User: What surface does this minibinder cover on its target, a MafI family immunity protein from Paraburkholderia?

The target sequence is: MTPAESDTLYAVRHCFVTFRRNTDLVGRDEELIGYLLEGIDAVLGGCEEGVPLDVLLYMLRWGARDTKLLELVEIQIRLLEDLGVLPASDPEEP

The starting binder is: MSLLSKFYSAKRRKKMLRKILNFLLKMVKRLIKKGKKEAEEIYIKAKNLKDEFDRKEANGENIDTDEFQDKALDIFFEIKRVKKQ

Structure prediction before any mutation:
Amino acid sequence: MTPAESDTLYAVRHCFVTFRRNTDLVGRDEELIGYLLEGIDAVLGGCEEGVPLDVLLYMLRWGARDTKLLELVEIQIRLLEDLGVLPASDPEEP
Amino acid sequence: MSLLSKFYSAKRRKKMLRKILNFLLKMVKRLIKKGKKEAEEIYIKAKNLKDEFDRKEANGENIDTDEFQDKALDIFFEIKRVKKQ
Repeated sequence: MTPAESDTLYAVRHCFVTFRRNTDLVGRDEELIGYLLEGIDAVLGGCEEGVPLDVLLYMLRWGARDTKLLELVEIQIRLLEDLGVLPASDPEEP
Repeated sequence: MSLLSKFYSAKRRKKMLRKILNFLLKMVKRLIKKGKKEAEEIYIKAKNLKDEFDRKEANGENIDTDEFQDKALDIFFEIKRVKKQ
């Protein structure tokens, strides 16, 4: 993992930590963010056995689909795709 | 600029669902290998969901991706509860 990818993952991690701190999340959204942060920390630490970040982010996107959290999740997915940390969108359609 | 489309194509949603279902089965199999007896019931749920998805995909049947995503999310949380024990 390159330093640029690592810096981006750290920034993404910080965004979700800050969002959780500034928002009174309850239930599954709070738990999903926790699992995502664990997944990001595992990737930053070089662990390959965790849940893939794209799976975690897609599950969070689905769980948060009716909330303000959705926009944050979609922005972070795009940022990570642009840097190649996540597989890009299906090349057939955006 | 498009940050991320709010709609994934139907093709993209099915691809991600297949990946999610395969990974859920991998997680549950790992828990069973570690001796977590509670994971056997979760395996049955995940296997049935995966088999239903594969059957519908192979037969060209309509797949309610929202329903599958809800069930997959429920299974994910069941796995995490067992993993914490």

Expert: It covers a mostly helical patch, where the target's Leu32, Tyr35, Val51, Val55, Tyr58, Met59 and Trp62 offer nonpolar surface and Arg28, Asp54 and Arg65 supply charge. The binder meets it mainly with its first and third helices. All structures and binding outcomes here come from computation, and none is a measurement. Each step swaps binder residues in the incumbent, the best design so far, and is judged against it.

User: What does Lys80→Met do?

Expert: It is predicted to strengthen binding and becomes the incumbent. Both side chains, on the third helix, rest against the target's Tyr35, but methionine brings no charge, which plausibly suits the aromatic ring better. The binder's Lys15 also gains a salt bridge to the target's Asp90.

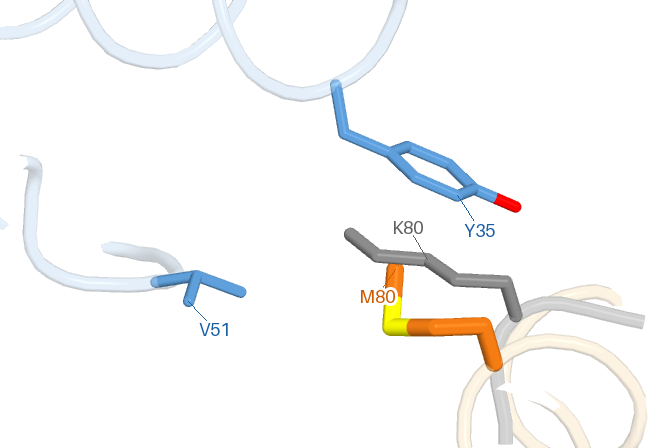
Lys80→Met beside the target's Tyr35 and Val51, with the old side chain gray, the new one orange and target residues blue. In every panel, a dashed line is a polar contact in that particular model; the description keeps to bonds found in a majority of the models.

User: And Lys19→Ser with Gln69→Val?

Expert: The predicted effect is negative, so neither stays. On the first helix, Ser19 gives up lysine's salt bridge to the target's Asp54. On the third, Val69 still meets the target's Trp62, but the binder shifts and its Asp70 loses a hydrogen bond to that ring. Either swap could be responsible.

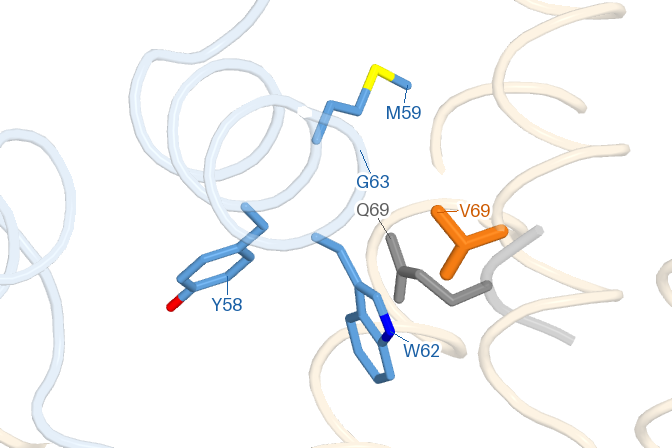
Gln69→Val with the target's Tyr58, Met59, Trp62 and Gly63.

User: How does Arg12→Ala fare?

Expert: It is predicted to be tolerated, leaving the incumbent in place. This first-helix arginine forms a salt bridge with the target's Glu81 and a hydrogen bond with Ser89, whereas alanine just leans on Asp90. Those polar links seem dispensable, though new packing of the binder's Leu17 and Ile20 on the target's Trp62 may compensate.

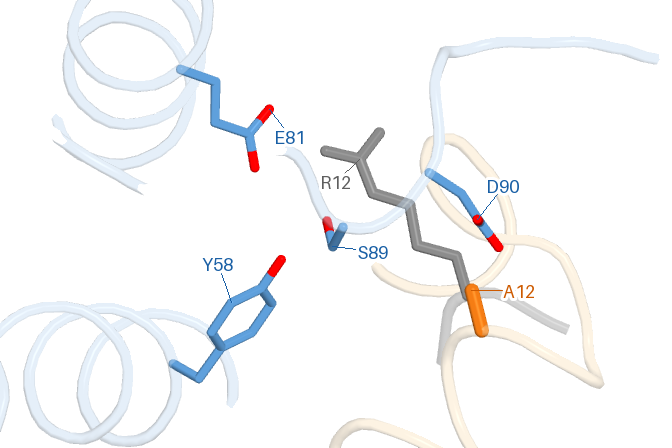
Arg12→Ala with the target's Tyr58, Glu81, Ser89 and Asp90.

User: What about Lys19→Arg with Gln69→Asp?

Expert: This is a predicted gain, and both swaps carry forward. Arg19 preserves the salt bridge to the target's Asp54. Asp69 lies against the target's Trp62, as glutamine does, and adds packing and a hydrogen bond with Tyr58. A carboxylate is a good partner for a tyrosine hydroxyl, but the two swaps cannot be credited separately.

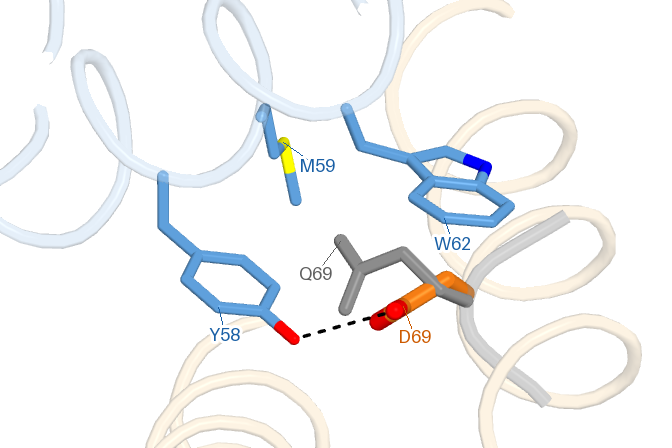
Gln69→Asp with the target's Tyr58, Met59 and Trp62.

User: Suppose the step is Phe7→Glu, Arg12→Lys and Phe76→Gly.

Expert: That is predicted to be severely damaging and is discarded. Phe76, on the third helix, nestles among the target's Leu32, Tyr35, Val51 and Met59, while glycine only grazes Met59. Glu7, in the opening loop, abandons phenylalanine's hold on the target's Ile77 and Arg78. Lys12 loses the bridge to the target's Glu81, and the binder moves. Removing the aromatic rings is the likeliest cause.

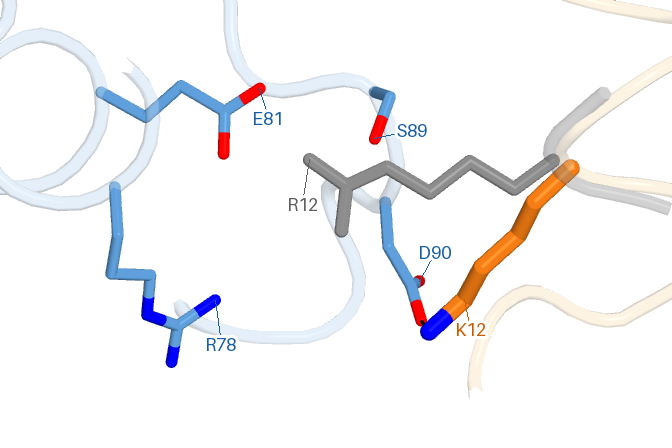
Arg12→Lys with the target's Arg78, Glu81, Ser89 and Asp90.

User: What happens with Tyr8→Phe and Arg12→Lys?

Expert: The pair is predicted to be neutral, so the incumbent stands. Phe8 keeps tyrosine's contact with the target's Arg61 and picks up Ile77, which the binder's Phe7 lets go. Lys12 retains the bridge to the target's Glu81. The hydroxyl at binder position 8 appears to matter little.

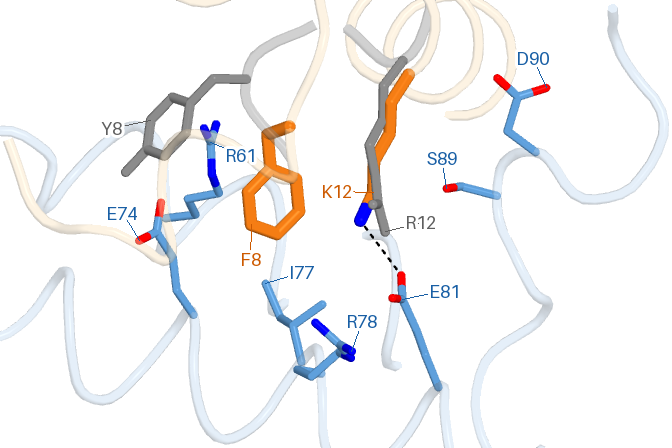
Tyr8→Phe and Arg12→Lys with the target's Arg61, Glu74, Ile77, Arg78, Glu81, Ser89 and Asp90.

User: And Lys15→Arg, Met27→Phe and Asp74→Gln?

Expert: They are predicted to be tolerated, but are not adopted. On the first helix, Arg15 turns a glancing contact into a hydrogen bond with the backbone of the target's Ser89, and Phe27 covers the target's Val51 as methionine does. On the third, uncharged Gln74 forfeits the salt bridge to the target's Arg28. These changes may cancel, or each may count for little.

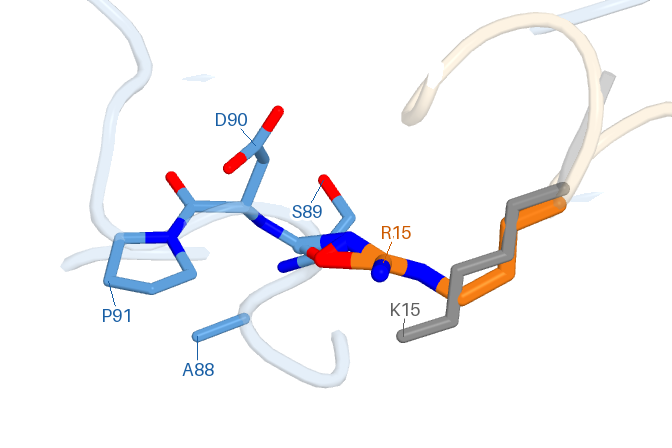
Lys15→Arg with the target's Ala88, Ser89, Asp90 and Pro91.

User: What comes of Lys6→Arg with Met80→Glu?

Expert: A large predicted loss, so both are dropped. Neither residue at binder position 6, in the loop, holds a steady contact. Glu80 still sits on the target's Tyr35, but brings a negative charge close to Glu38. Repulsion there is a reasonable inference, and the binder's Phe7, Arg12 and Met16 also shed contacts.

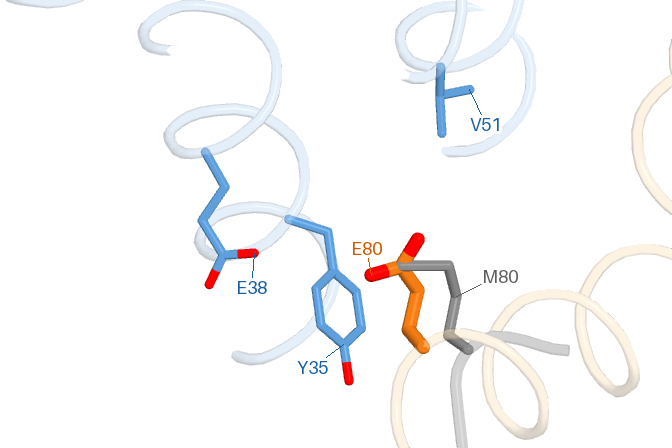
Met80→Glu with the target's Tyr35, Glu38 and Val51.

User: How about Phe7→Met, Met27→Asn and Phe76→Glu?

Expert: Together they are predicted to weaken binding sharply, and none is kept. Of phenylalanine's partners on the target, Glu76 retains only Tyr35, losing Leu32, Val51 and Met59. A carboxylate probably suits that oily patch poorly. Met7 moves from the target's Ile77 and Arg78 to Arg61, while Asn27 trades the target's Val51 for a hydrogen bond to the Glu49 backbone. The blame cannot be divided.

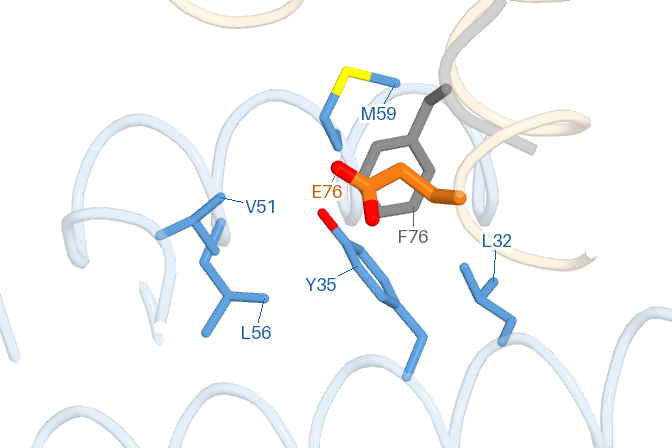
Phe76→Glu with the target's Leu32, Tyr35, Val51, Leu56 and Met59.

User: What do Leu4→Arg, Arg13→Gln and Arg30→Lys do?

Expert: They are predicted to be advantageous, and all enter the incumbent. Binder position 4, in the loop, has no stable partner before or after. On the first helix, position 13 stays at the fringe of the target's Tyr58, and position 30 at the fringe of Glu49. These contacts do not explain the gain.

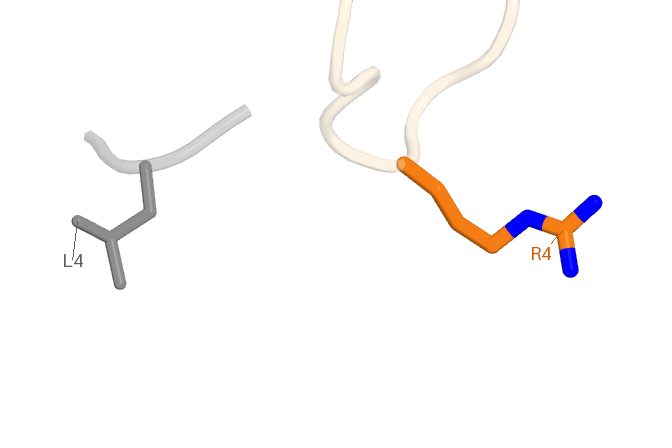
Leu4→Arg, with the old binder laid onto the new pose and no target residue near enough to draw.

User: And Arg4→Leu, Lys30→Arg and Lys84→Arg?

Expert: The predicted effect is strongly negative, so the incumbent remains. Leu4 now settles on the target's Glu74, while the binder's Phe7 loses the target's Arg61 and Ile77. Arg84, near the binder's end, only brushes the target's Tyr35, where lysine packs against it. Arg30 stays peripheral. Either the rearranged loop or the looser contact at the end could contribute.

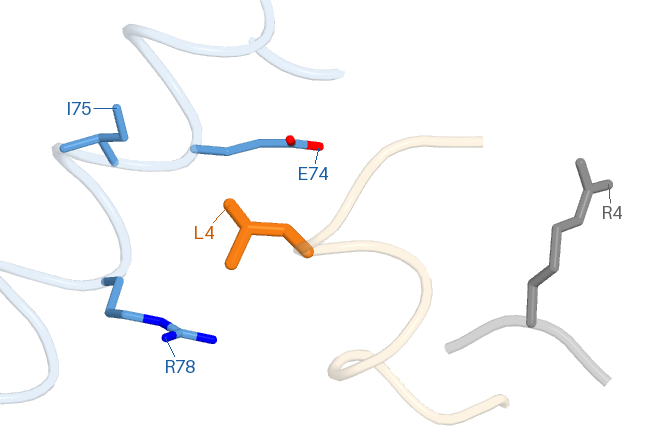
Arg4→Leu, with the old binder laid onto the new pose, near the target's Glu74, Ile75 and Arg78.

User: What about Lys30→Arg alone?

Expert: Predicted binding is essentially unchanged, and lysine stays. Both side chains merely skim the target's Glu49. This suggests that the previous loss involves binder position 4 or 84, and the gain before it position 4 or 13.

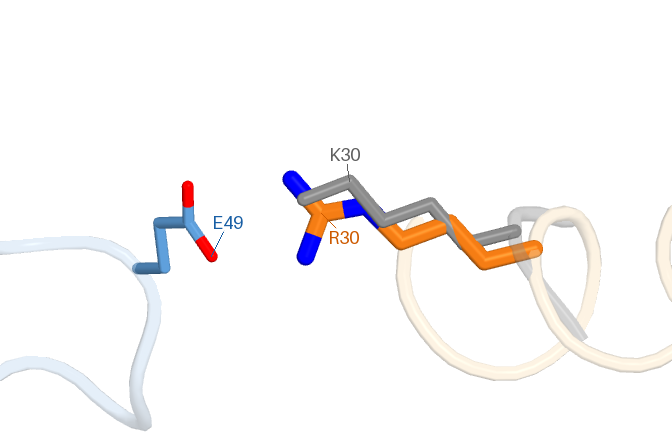
Lys30→Arg beside the target's Glu49.

User: And Arg12→Lys alone?

Expert: It is predicted to be tolerated, without displacing the incumbent. Arginine's links to the target's Glu81 and Ser89 give way to faint contact with Pro87 and Ala88. As with alanine, losing the salt bridge costs little, perhaps because water competes well for charges at the interface edge.

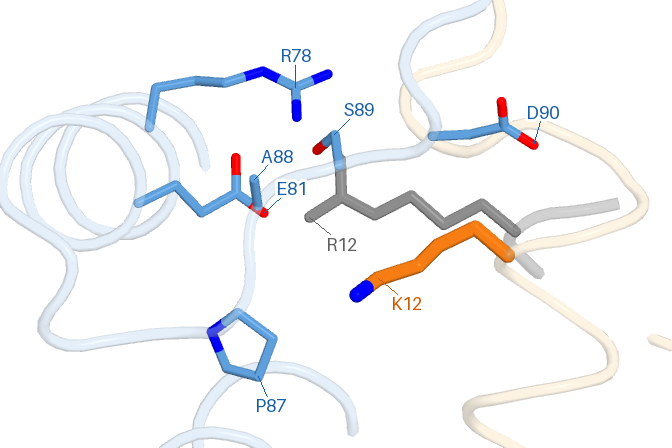
Arg12→Lys with the target's Arg78, Glu81, Pro87, Ala88, Ser89 and Asp90.

User: How do Phe7→Tyr, Lys30→Arg and Asp74→Glu fare?

Expert: They give a predicted loss and are set aside. Phe7 lies against the target's Arg61, Glu74, Ile77 and Arg78, with a backbone hydrogen bond to Arg78, but Tyr7 makes no lasting contact. The binder's Glu74 preserves the bridge to the target's Arg28, and its Arg30 is neutral alone. Suspicion therefore falls on tyrosine's added hydroxyl, though that swap is not isolated.

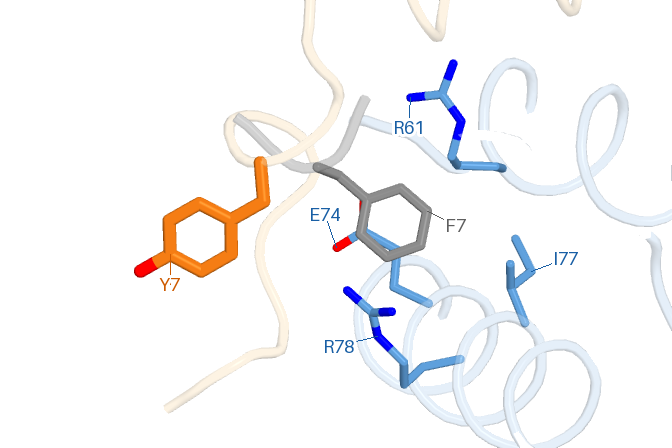
Phe7→Tyr with the target's Arg61, Glu74, Ile77 and Arg78.

User: What follows from Lys11→Pro, Arg12→Lys and Asp69→Pro?

Expert: This step is predicted to weaken binding, so it is not kept. Pro11 loses lysine's contact with the target's Glu93, while Lys12 still pairs with the target's Glu81. Pro69 touches the target's Trp62 but gives up the hydrogen bond and packing with Tyr58. Proline cannot donate a backbone hydrogen bond, so it may disturb both helices, which would fit the binder's shifted placement.

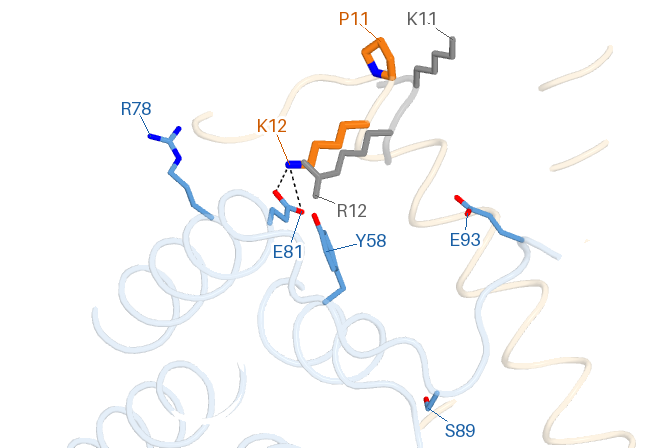
Lys11→Pro and Arg12→Lys with the target's Tyr58, Arg78, Glu81, Ser89 and Glu93.

User: And Gln13→Leu, Asp66→Phe and Phe77→Trp?

Expert: These are predicted to be highly damaging and are rejected. In the incumbent, Gln13 is just within reach of the target's Tyr58. On the third helix, Asp66 rests on the target's Trp62, and Phe77 on its Arg28, Glu31 and Leu32. The variant has no reliable placement, so its contacts cannot be read. Crowding by the larger rings is only a guess.

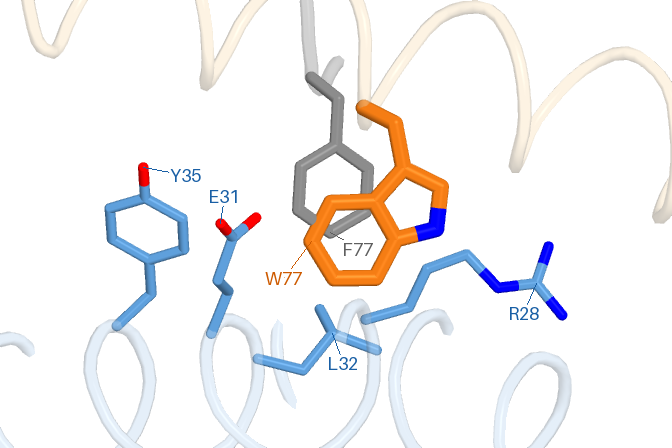
Phe77→Trp with the target's Arg28, Glu31, Leu32 and Tyr35.

User: Which design is best overall?

Expert: The incumbent carrying Leu4→Arg, Arg13→Gln, Lys19→Arg, Arg30→Lys, Gln69→Asp and Lys80→Met. It represents a large predicted gain over the start, with a confidently modelled interface.

Its sequence is: MSLRSKFYSAKRQKKMLRRILNFLLKMVKKLIKKGKKEAEEIYIKAKNLKDEFDRKEANGENIDTDEFDDKALDIFFEIMRVKKQ

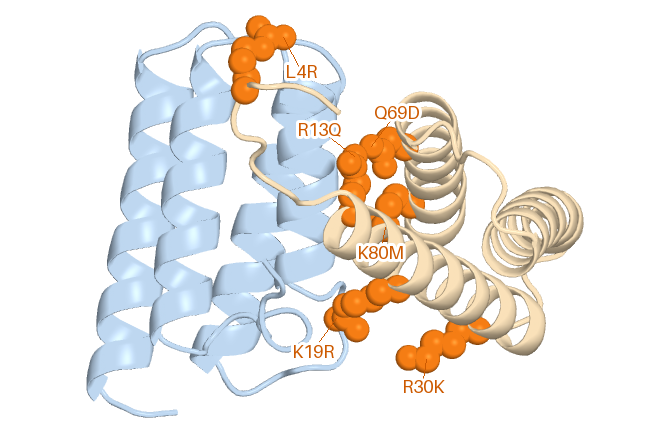
The whole final complex, with the target pale blue, the binder pale orange and side chains that differ from the start as orange spheres.

User: So what does this target want from a binder?

Expert: The predictions favor a nonpolar core. The binder's Leu73, Phe76 and Phe77 cover the region around the target's Leu32 and Met59, and Met80 meets Tyr35, the only gain traced to a single swap. The binder's Met16, Ile20, Phe23 and Met27 cover the stretch from the target's Val51 to Tyr58, while Phe7 holds the loop against the target's Ile77 and Arg78.

Around that core, the favored design has a positive side chain at binder position 19 for the target's Asp54, and aspartates at 69 and 70 for the target's Tyr58 and Trp62. Binder positions 12 and 30 accept the alternatives tried, so a salt bridge or nearby charge need not be important.

The predictions argue against an acid at binder position 80, glycine or an acid at 76, replacing Phe7, helical prolines, and added bulk at 66 and 77. Each of those warnings comes from combined swaps, so the individual costs remain uncertain.